User: The target is bacterial large ribosomal subunit protein uL10, or a domain of it: MDRATKEARVDYLREALSSAESVILTGVSGLTVAEVSDLRGKLHEAGVNYKVVKNTLAKLAIRDGDMNVIADDFKGPTAIAWSDDPVAPAKILKNFQKDLEKFEIKAGFNAGNRLDLDQIKALADLPSLDELRSQLLGTIEGVTGKLLAQVNAPASNLVGVLQAKIDKDKEAA

The starting design is a 70-residue minibinder: MSEEEFIDYTAPSFMKMTGFDEDSARNFIAAQLSEGFDNKNAARIYKQLAEAAEDEDTRQEYLEKAKEYE

Modelled complex:
Amino acid sequence: MDRATKEARVDYLREALSSAESVILTGVSGLTVAEVSDLRGKLHEAGVNYKVVKNTLAKLAIRDGDMNVIADDFKGPTAIAWSDDPVAPAKILKNFQKDLEKFEIKAGFNAGNRLDLDQIKALADLPSLDELRSQLLGTIEGVTGKLLAQVNAPASNLVGVLQAKIDKDKEAA
Amino acid sequence: MSEEEFIDYTAPSFMKMTGFDEDSARNFIAAQLSEGFDNKNAARIYKQLAEAAEDEDTRQEYLEKAKEYE
């Protein structure tokens, strides 16, 4: 790959990821053509971008920004899922992992914060905007109302909201 | 055939079957060859392409390609 092509791919990734509301890193090792085609199709239907990257180029693309906190998560063959929807990548990837346990979810980045697997699972469990709007027309209960308010809040509040949901789910178990 | 030539040859089919752009398709194939390009990996990848193929002619083409490396 020549230098101009490398620079163009780094520039593309830098621009695309800088505007994303949510980003999740996945493994691609051990996925068959049929499995990755199914995943790519589900992500595409939801408007979630999915790209298999060279780790060295992806790390260059994120080095100078807030997303550098996930640079160390680019280990082994890696794909990036990203979207303007804060929850869609997490929902689809978690559901895909339920059907294919070998599928690896490495880390996420949302609202300026690195997300670990527990936080990604909590993000995936958030109701859709339509479900949240239906709940607002009826009775709002407990954590759901707090999470909706926090999703609309400044970025620094999201990690706290996800952790509170994780703690509440553990108490209810 | 070299690893690069194998990727050049198979990438269009990966793009069509997965919907990946060219860069993603090439990087995915490279990930499938992570233990190195050899006859065993080539045959395995051709069999996967055959399994994912939508039409019988394409499926048979890739099955025949896989046999060349077995």

How does it sit?

Model: All structures and binding effects here are computed, not measured. The binder's Phe14 and Met17 in helix 1, and Gln48, Leu49 and Ala52 in helix 3, surround Val33 on a target helix. Its Phe20 and Phe28 cover neighbouring hydrophobic surface around the target's Val36. Binder helix 2 runs alongside a target strand, while the binder's Asp21 and Asp23 meet positive charges nearby.

User: Would you expect Asp23Glu with Glu61Phe to destabilise the complex?

Model: No, predicted stability stays about the same, so the start remains the running best. Like aspartate, Glu23 in helix 2 packs against the target's Arg9 and forms salt bridges with Arg9 and Lys51, suggesting these flexible partners accommodate a longer acid. Position 61, in helix 4, has no steady target contact either way.

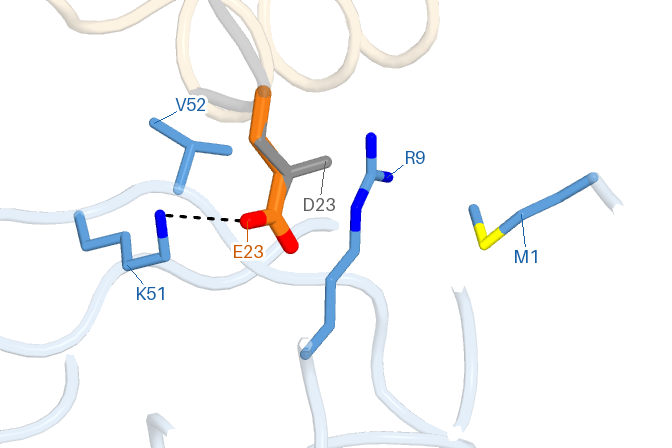
Asp23Glu near target Arg9 and Lys51, with the old side chain gray, the new one orange and target residues blue. Each close-up shows one of several predicted models, with close polar atoms joined by dashes; the discussion ignores those that don't recur across predictions.

User: Does Phe20Leu with Ser24Arg hold the target more firmly than the running best does?

Model: No, far less firmly in the prediction, which finds no reliable placement. Phe20, in a binder loop, normally lies against the target's Val36, Arg40, Tyr50 and Val52, and Ser24 hydrogen-bonds to that Val52's backbone. Leucine may underfill the site, or arginine may crowd the strand.

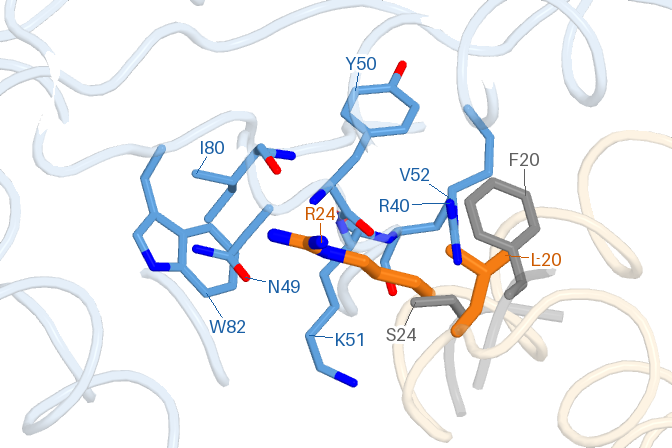
Phe20Leu and Ser24Arg overlaid on the earlier pose, near target Arg40, Tyr50 and Val52.

User: Is Asp23Lys with Ala52Leu a gain-of-affinity pair?

Model: No, predicted affinity drops sharply, and the binding position becomes uncertain. Lysine replaces an acid paired with the target's Arg9 and Lys51, plausibly turning attraction into repulsion. Leucine also adds bulk against the target's Val33, so the blame is unresolved.

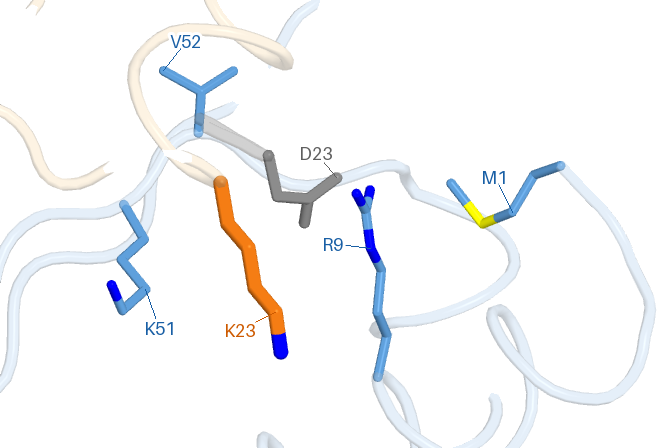
Asp23Lys near target Arg9 and Lys51.

User: Give a verdict on Gln48Arg with Leu49Phe: tighter, looser or the same?

Model: Predicted to be much looser, without a dependable docked structure. Both original residues touch the target's Val33, and Gln48 also packs against Thr32 and hydrogen-bonds to Val33's backbone. Arginine cannot accept a hydrogen bond as glutamine can, which may matter, though phenylalanine's part is unknown.

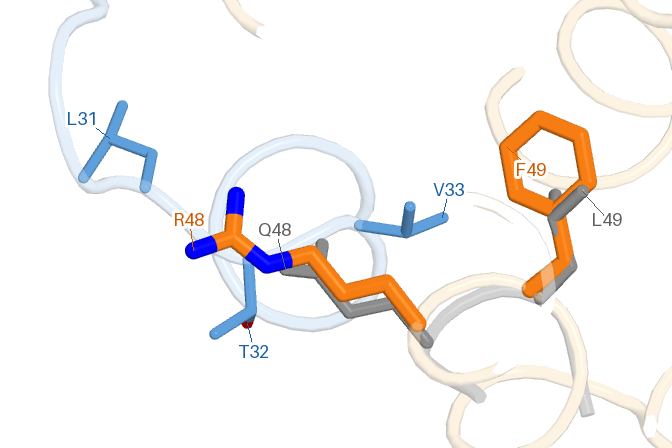
Gln48Arg and Leu49Phe beside target Leu31, Thr32 and Val33.

User: Should Asn27Ile with Phe28Ile go into affinity maturation?

Model: No, it is predicted to undermine binding badly, leaving no convincing pose. In helix 2, Asn27 hydrogen-bonds to the target's Val52 backbone, and Phe28 covers its Val28, Leu31 and Val36. Isoleucine offers neither the amide nor the broad ring, and either loss could be responsible.

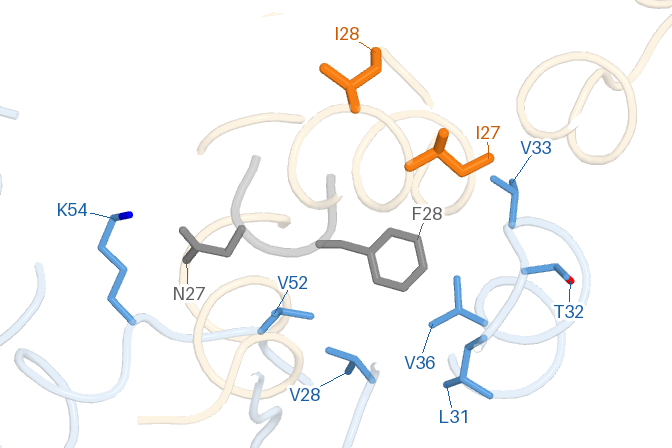
Asn27Ile and Phe28Ile overlaid on the earlier pose, near target Val28, Leu31, Val36 and Val52.

User: After Gly19Arg and Asp23Thr, how well does the binder bind?

Model: Probably far less well, as the modelled complex is unreliable. Gly19 makes a backbone hydrogen bond to the target's Arg40, and arginine could strain this loop or repel that residue. Threonine meanwhile lacks the charge for Asp23's salt bridges.

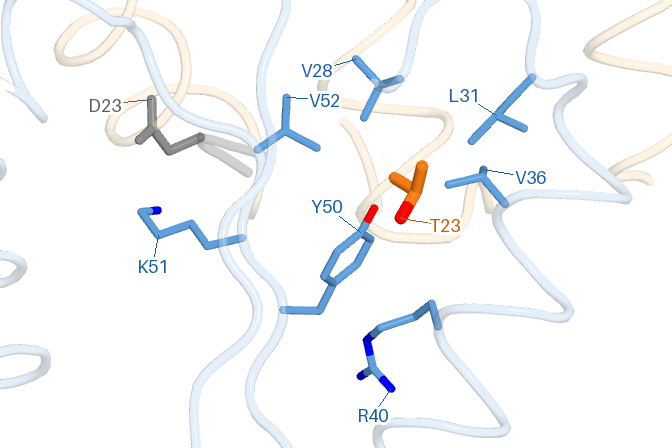
Asp23Thr overlaid on the earlier pose, with target Tyr50, Lys51 and Val52.

User: Would you expect Met17Arg with Thr18Lys to destabilise the complex?

Model: Yes, severely, according to the prediction, and no clear binding mode emerges. Met17 touches the target's Val33 and makes a backbone hydrogen bond to Ser37, against which Thr18 packs. Long, charged side chains may be costly to bury there.

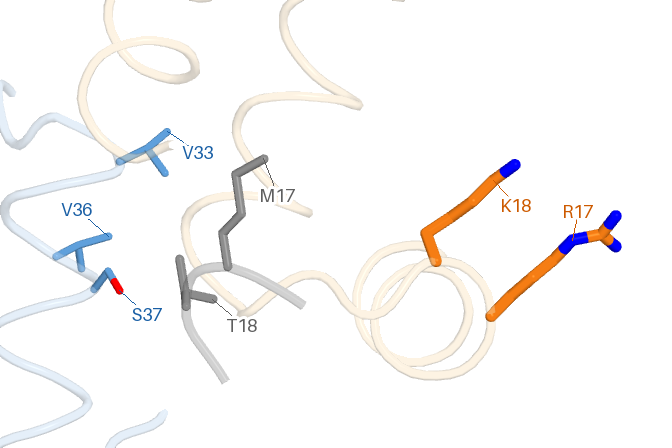
Met17Arg and Thr18Lys overlaid on the earlier pose, beside target Val33, Val36 and Ser37.

User: I'm curious whether Phe20Tyr with Ala31Glu leaves the target bound more firmly.

Model: No, it is expected to bind much less firmly, with its placement in doubt. Tyrosine adds a hydroxyl to Phe20's largely hydrophobic site, and glutamate puts a charge where Ala31, in helix 2, meets the target's Pro77. Either could spoil close packing.

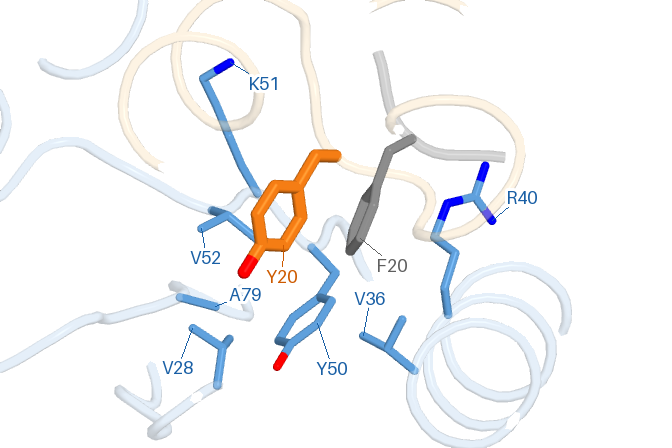
Phe20Tyr overlaid on the earlier pose, among target Val36, Arg40, Tyr50 and Val52.

User: Is Phe20Val with Ser24Tyr a gain in affinity?

Model: No, computed affinity falls steeply, and the docking cannot be trusted. Valine probably cannot span the surface Phe20 covers, while tyrosine may be too bulky where Ser24 meets the target's Val52 backbone.

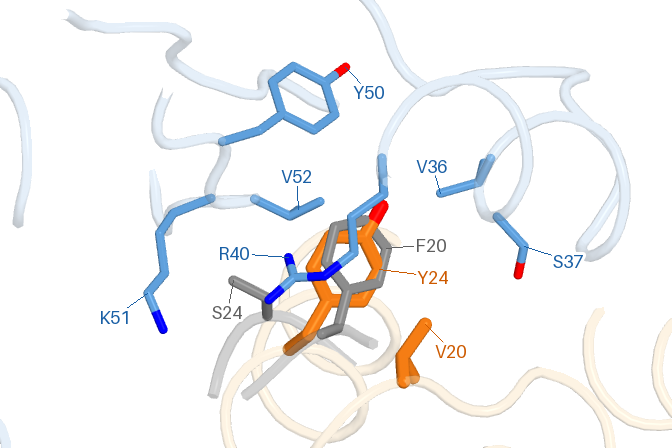
Phe20Val and Ser24Tyr near target Val36, Arg40, Tyr50 and Val52.

User: What is the verdict on Thr18Lys with Gln48Tyr?

Model: Far looser in the prediction, with no settled pose. Thr18's fit against the target's Ser37 and Gln48's hydrogen bond to its Val33 backbone are both at stake. Each position has now featured in another damaging pair, but neither change is isolated.

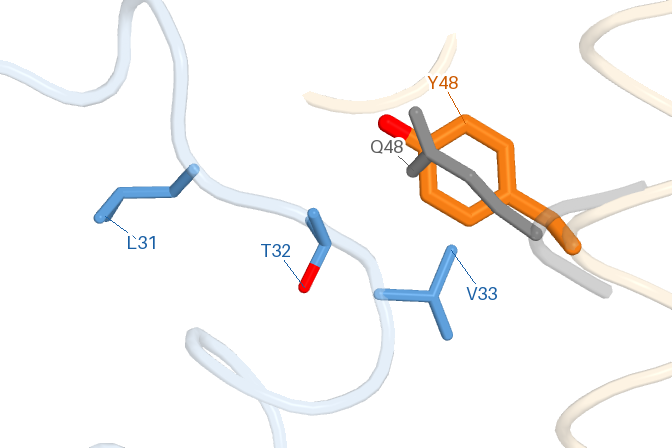
Gln48Tyr overlaid on the earlier pose, beside target Leu31, Thr32 and Val33.

User: Should Tyr9Leu go into affinity maturation?

Model: Yes, it is predicted to boost binding, and this mutant becomes the running best. Neither residue at this helix 1 position steadily touches the target, so contacts don't explain the gain. Leucine favors helices and might help the binder's own fold.

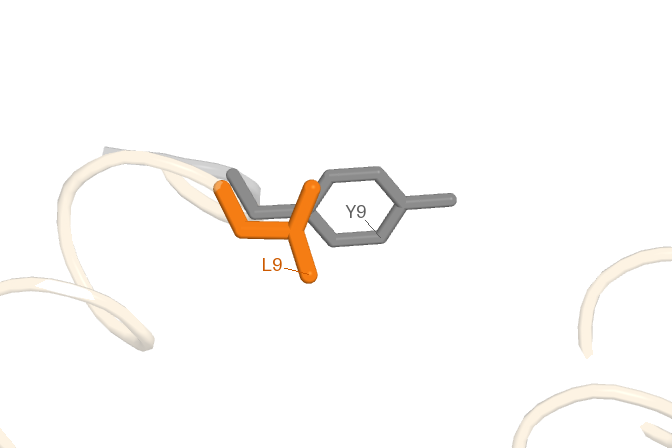
Tyr9Leu, with no target residue close enough to be drawn.

User: After adding Ala52Val and Glu61Phe, how well does it bind?

Model: Probably better, so both changes are carried forward. The binder's Val52 touches the target's Val33 and Ala34, as alanine does in the Tyr9Leu design, and may fill that space more snugly. Phe61 makes no steady contact, but cannot be denied a share of the credit.

Elsewhere, the binder's Phe14 reaches the target's Val36, and Gln32 switches its backbone partner from Leu31 to Val28. The binder's Met17 loses its hydrogen bond to the target's Ser37, and Phe20 leaves the target's Val52.

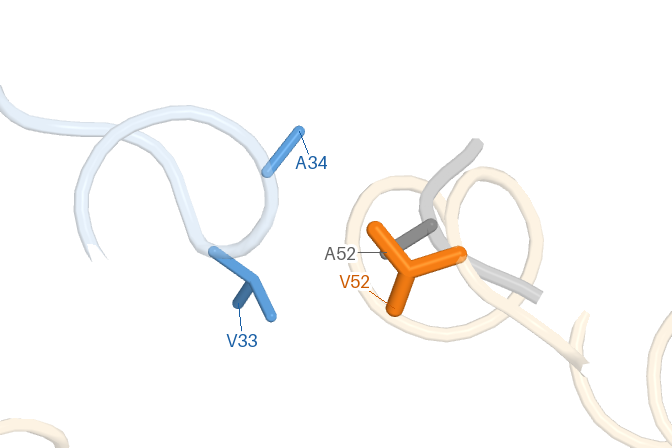
Ala52Val against target Val33 and Ala34.

User: Would you expect Ala42Lys with Leu49Tyr to destabilise the complex?

Model: No, the complex is likely stabilised, and both changes join the running best. In helix 3, Tyr49 keeps leucine's contact with the target's Val33, perhaps covering it more broadly, while position 42 has no steady contact before or after. Their contributions are not separated. The binder's Asn27 gains the target's Val53, while the newly acquired Phe14 and Gln32 contacts disappear.

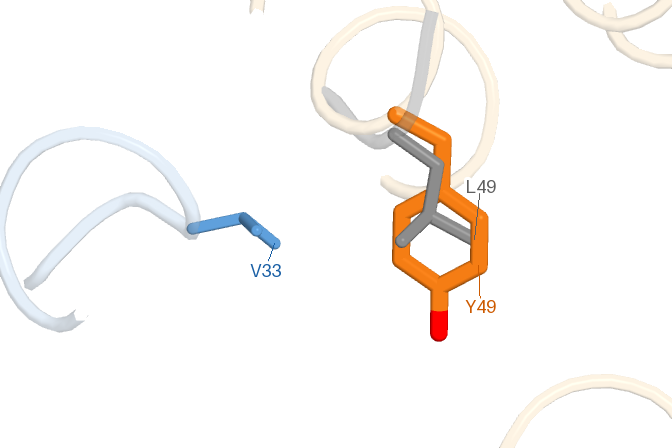
Leu49Tyr beside target Val33.

User: Does Phe14Leu with Phe28Leu hold the target more firmly?

Model: No, the predicted hold is far weaker. Leu14 still touches the target's Val33. Leu28 keeps the target's Val28 and Val36 but loses Leu31, suggesting a gap in the hydrophobic patch. Met17's bond to the target's Ser37 and Phe20's contact with its Val52 return, without rescuing the mutant.

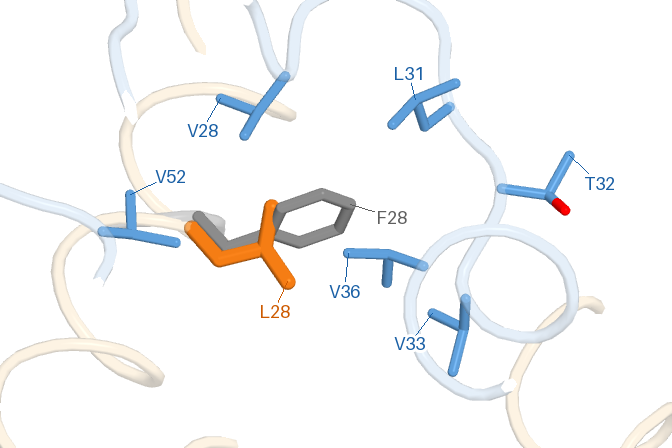
Phe28Leu among target Val28, Leu31 and Val36.

User: Is Phe14Tyr a gain-of-affinity substitution?

Model: No, it greatly reduces predicted affinity. Tyr14 still touches the target's Val33, but the binder's Val52 no longer does, although Met17 and Phe20 regain earlier contacts. The added hydroxyl may disturb the nonpolar cluster around Val33.

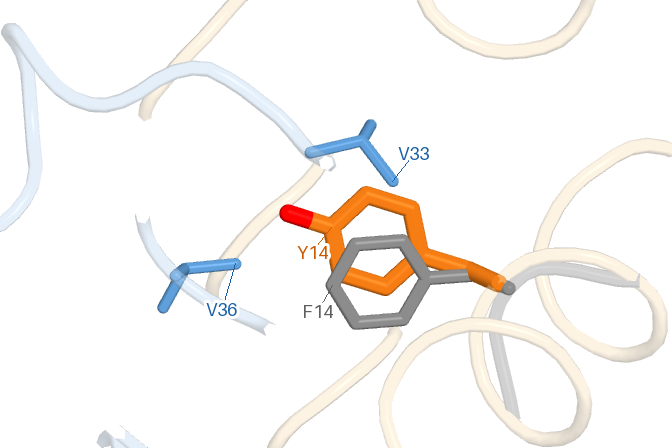
Phe14Tyr near target Val33 and Val36.

User: Tighter, looser or the same for Asn27Tyr with Glu51Lys?

Model: Much looser, as modelled, with no credible arrangement of the partners. Asn27 hydrogen-bonds to the target's Val52 backbone and packs on Val52 and Val53, a fit tyrosine probably cannot copy. Glu51, in helix 3, only grazes the target's Ala34, though its charge reversal could also count.

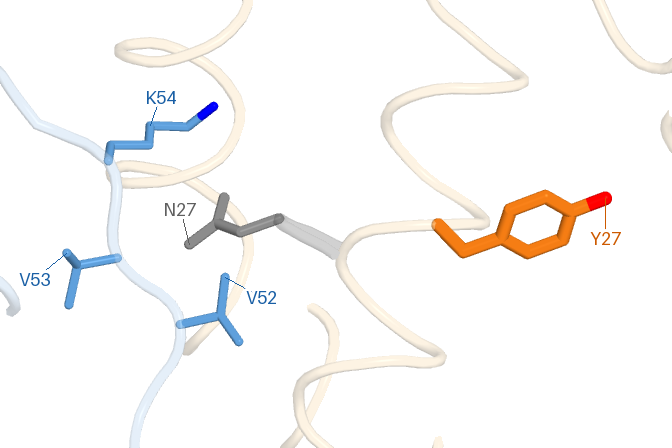
Asn27Tyr overlaid on the earlier pose, beside target Val52, Val53 and Lys54.

User: Should Leu9Tyr with Phe14Val go into affinity maturation?

Model: No, predicted binding suffers greatly. Val14 scarcely reaches the target's Val33, and the binder's Gln48 stops packing there, while Met17 and Phe20 recover contacts. Valine may be too short, but Leu9Tyr also undoes an earlier gain away from the interface.

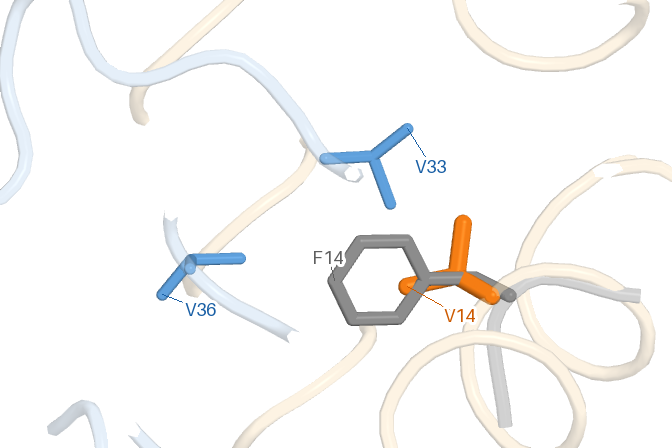
Phe14Val near target Val33 and Val36.

User: After Phe14Leu alone, how well does it bind?

Model: Probably about as well as before, so the running best stands. Leu14 keeps the contact with the target's Val33. The binder's Met17 and Phe20 regain the target's Ser37 and Val52 respectively, while Asn27 loses Val53. This points to Phe28Leu, alone or in combination, as the liability in the earlier pair.

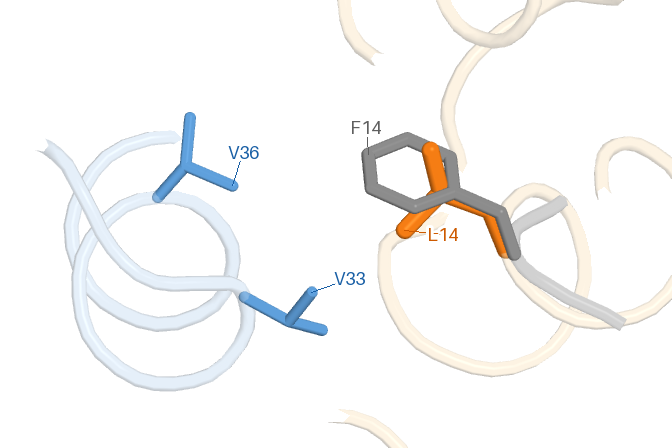
Phe14Leu near target Val33 and Val36.

User: Which design is best overall?

Model: The one carrying Tyr9Leu, Ala42Lys, Leu49Tyr, Ala52Val and Glu61Phe. It is predicted to bind far better than the start, with a confidently modelled interface.

Its sequence is: MSEEEFIDLTAPSFMKMTGFDEDSARNFIAAQLSEGFDNKNKARIYKQYAEVAEDEDTRQFYLEKAKEYE

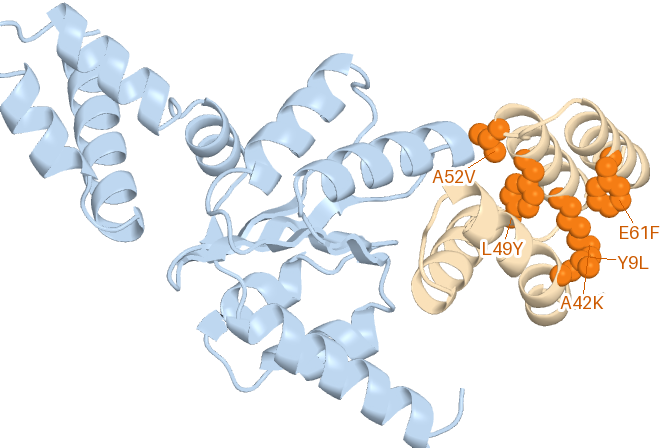
The final complex, with the target pale blue, the binder pale orange and side chains that differ from the start as orange spheres.

User: What does this target want from a binder?

Model: The predictions favor close packing around the target's Val33: phenylalanine or leucine at binder position 14, with Tyr49 and Val52 alongside. They favor keeping the binder's Phe20 and Phe28 over the patch around the target's Val36, and Leu9 away from the interface.

They also favor the binder's Ser24, Asn27 and Gln48 for hydrogen bonds to target backbone, and compact Thr18, Gly19 and Ala31 against the target's Ser37, Arg40 and Pro77. The binder's Asp21 pairs with the target's Lys51, and either acid at position 23 suits Arg9 and Lys51.

The clearest things to avoid are tyrosine at binder position 14 and shrinking Phe28. Replacing Phe20, removing the charge at 23, or putting bulky or charged residues at those compact and hydrogen-bonding positions also looks unfavorable, though that evidence comes only from paired changes.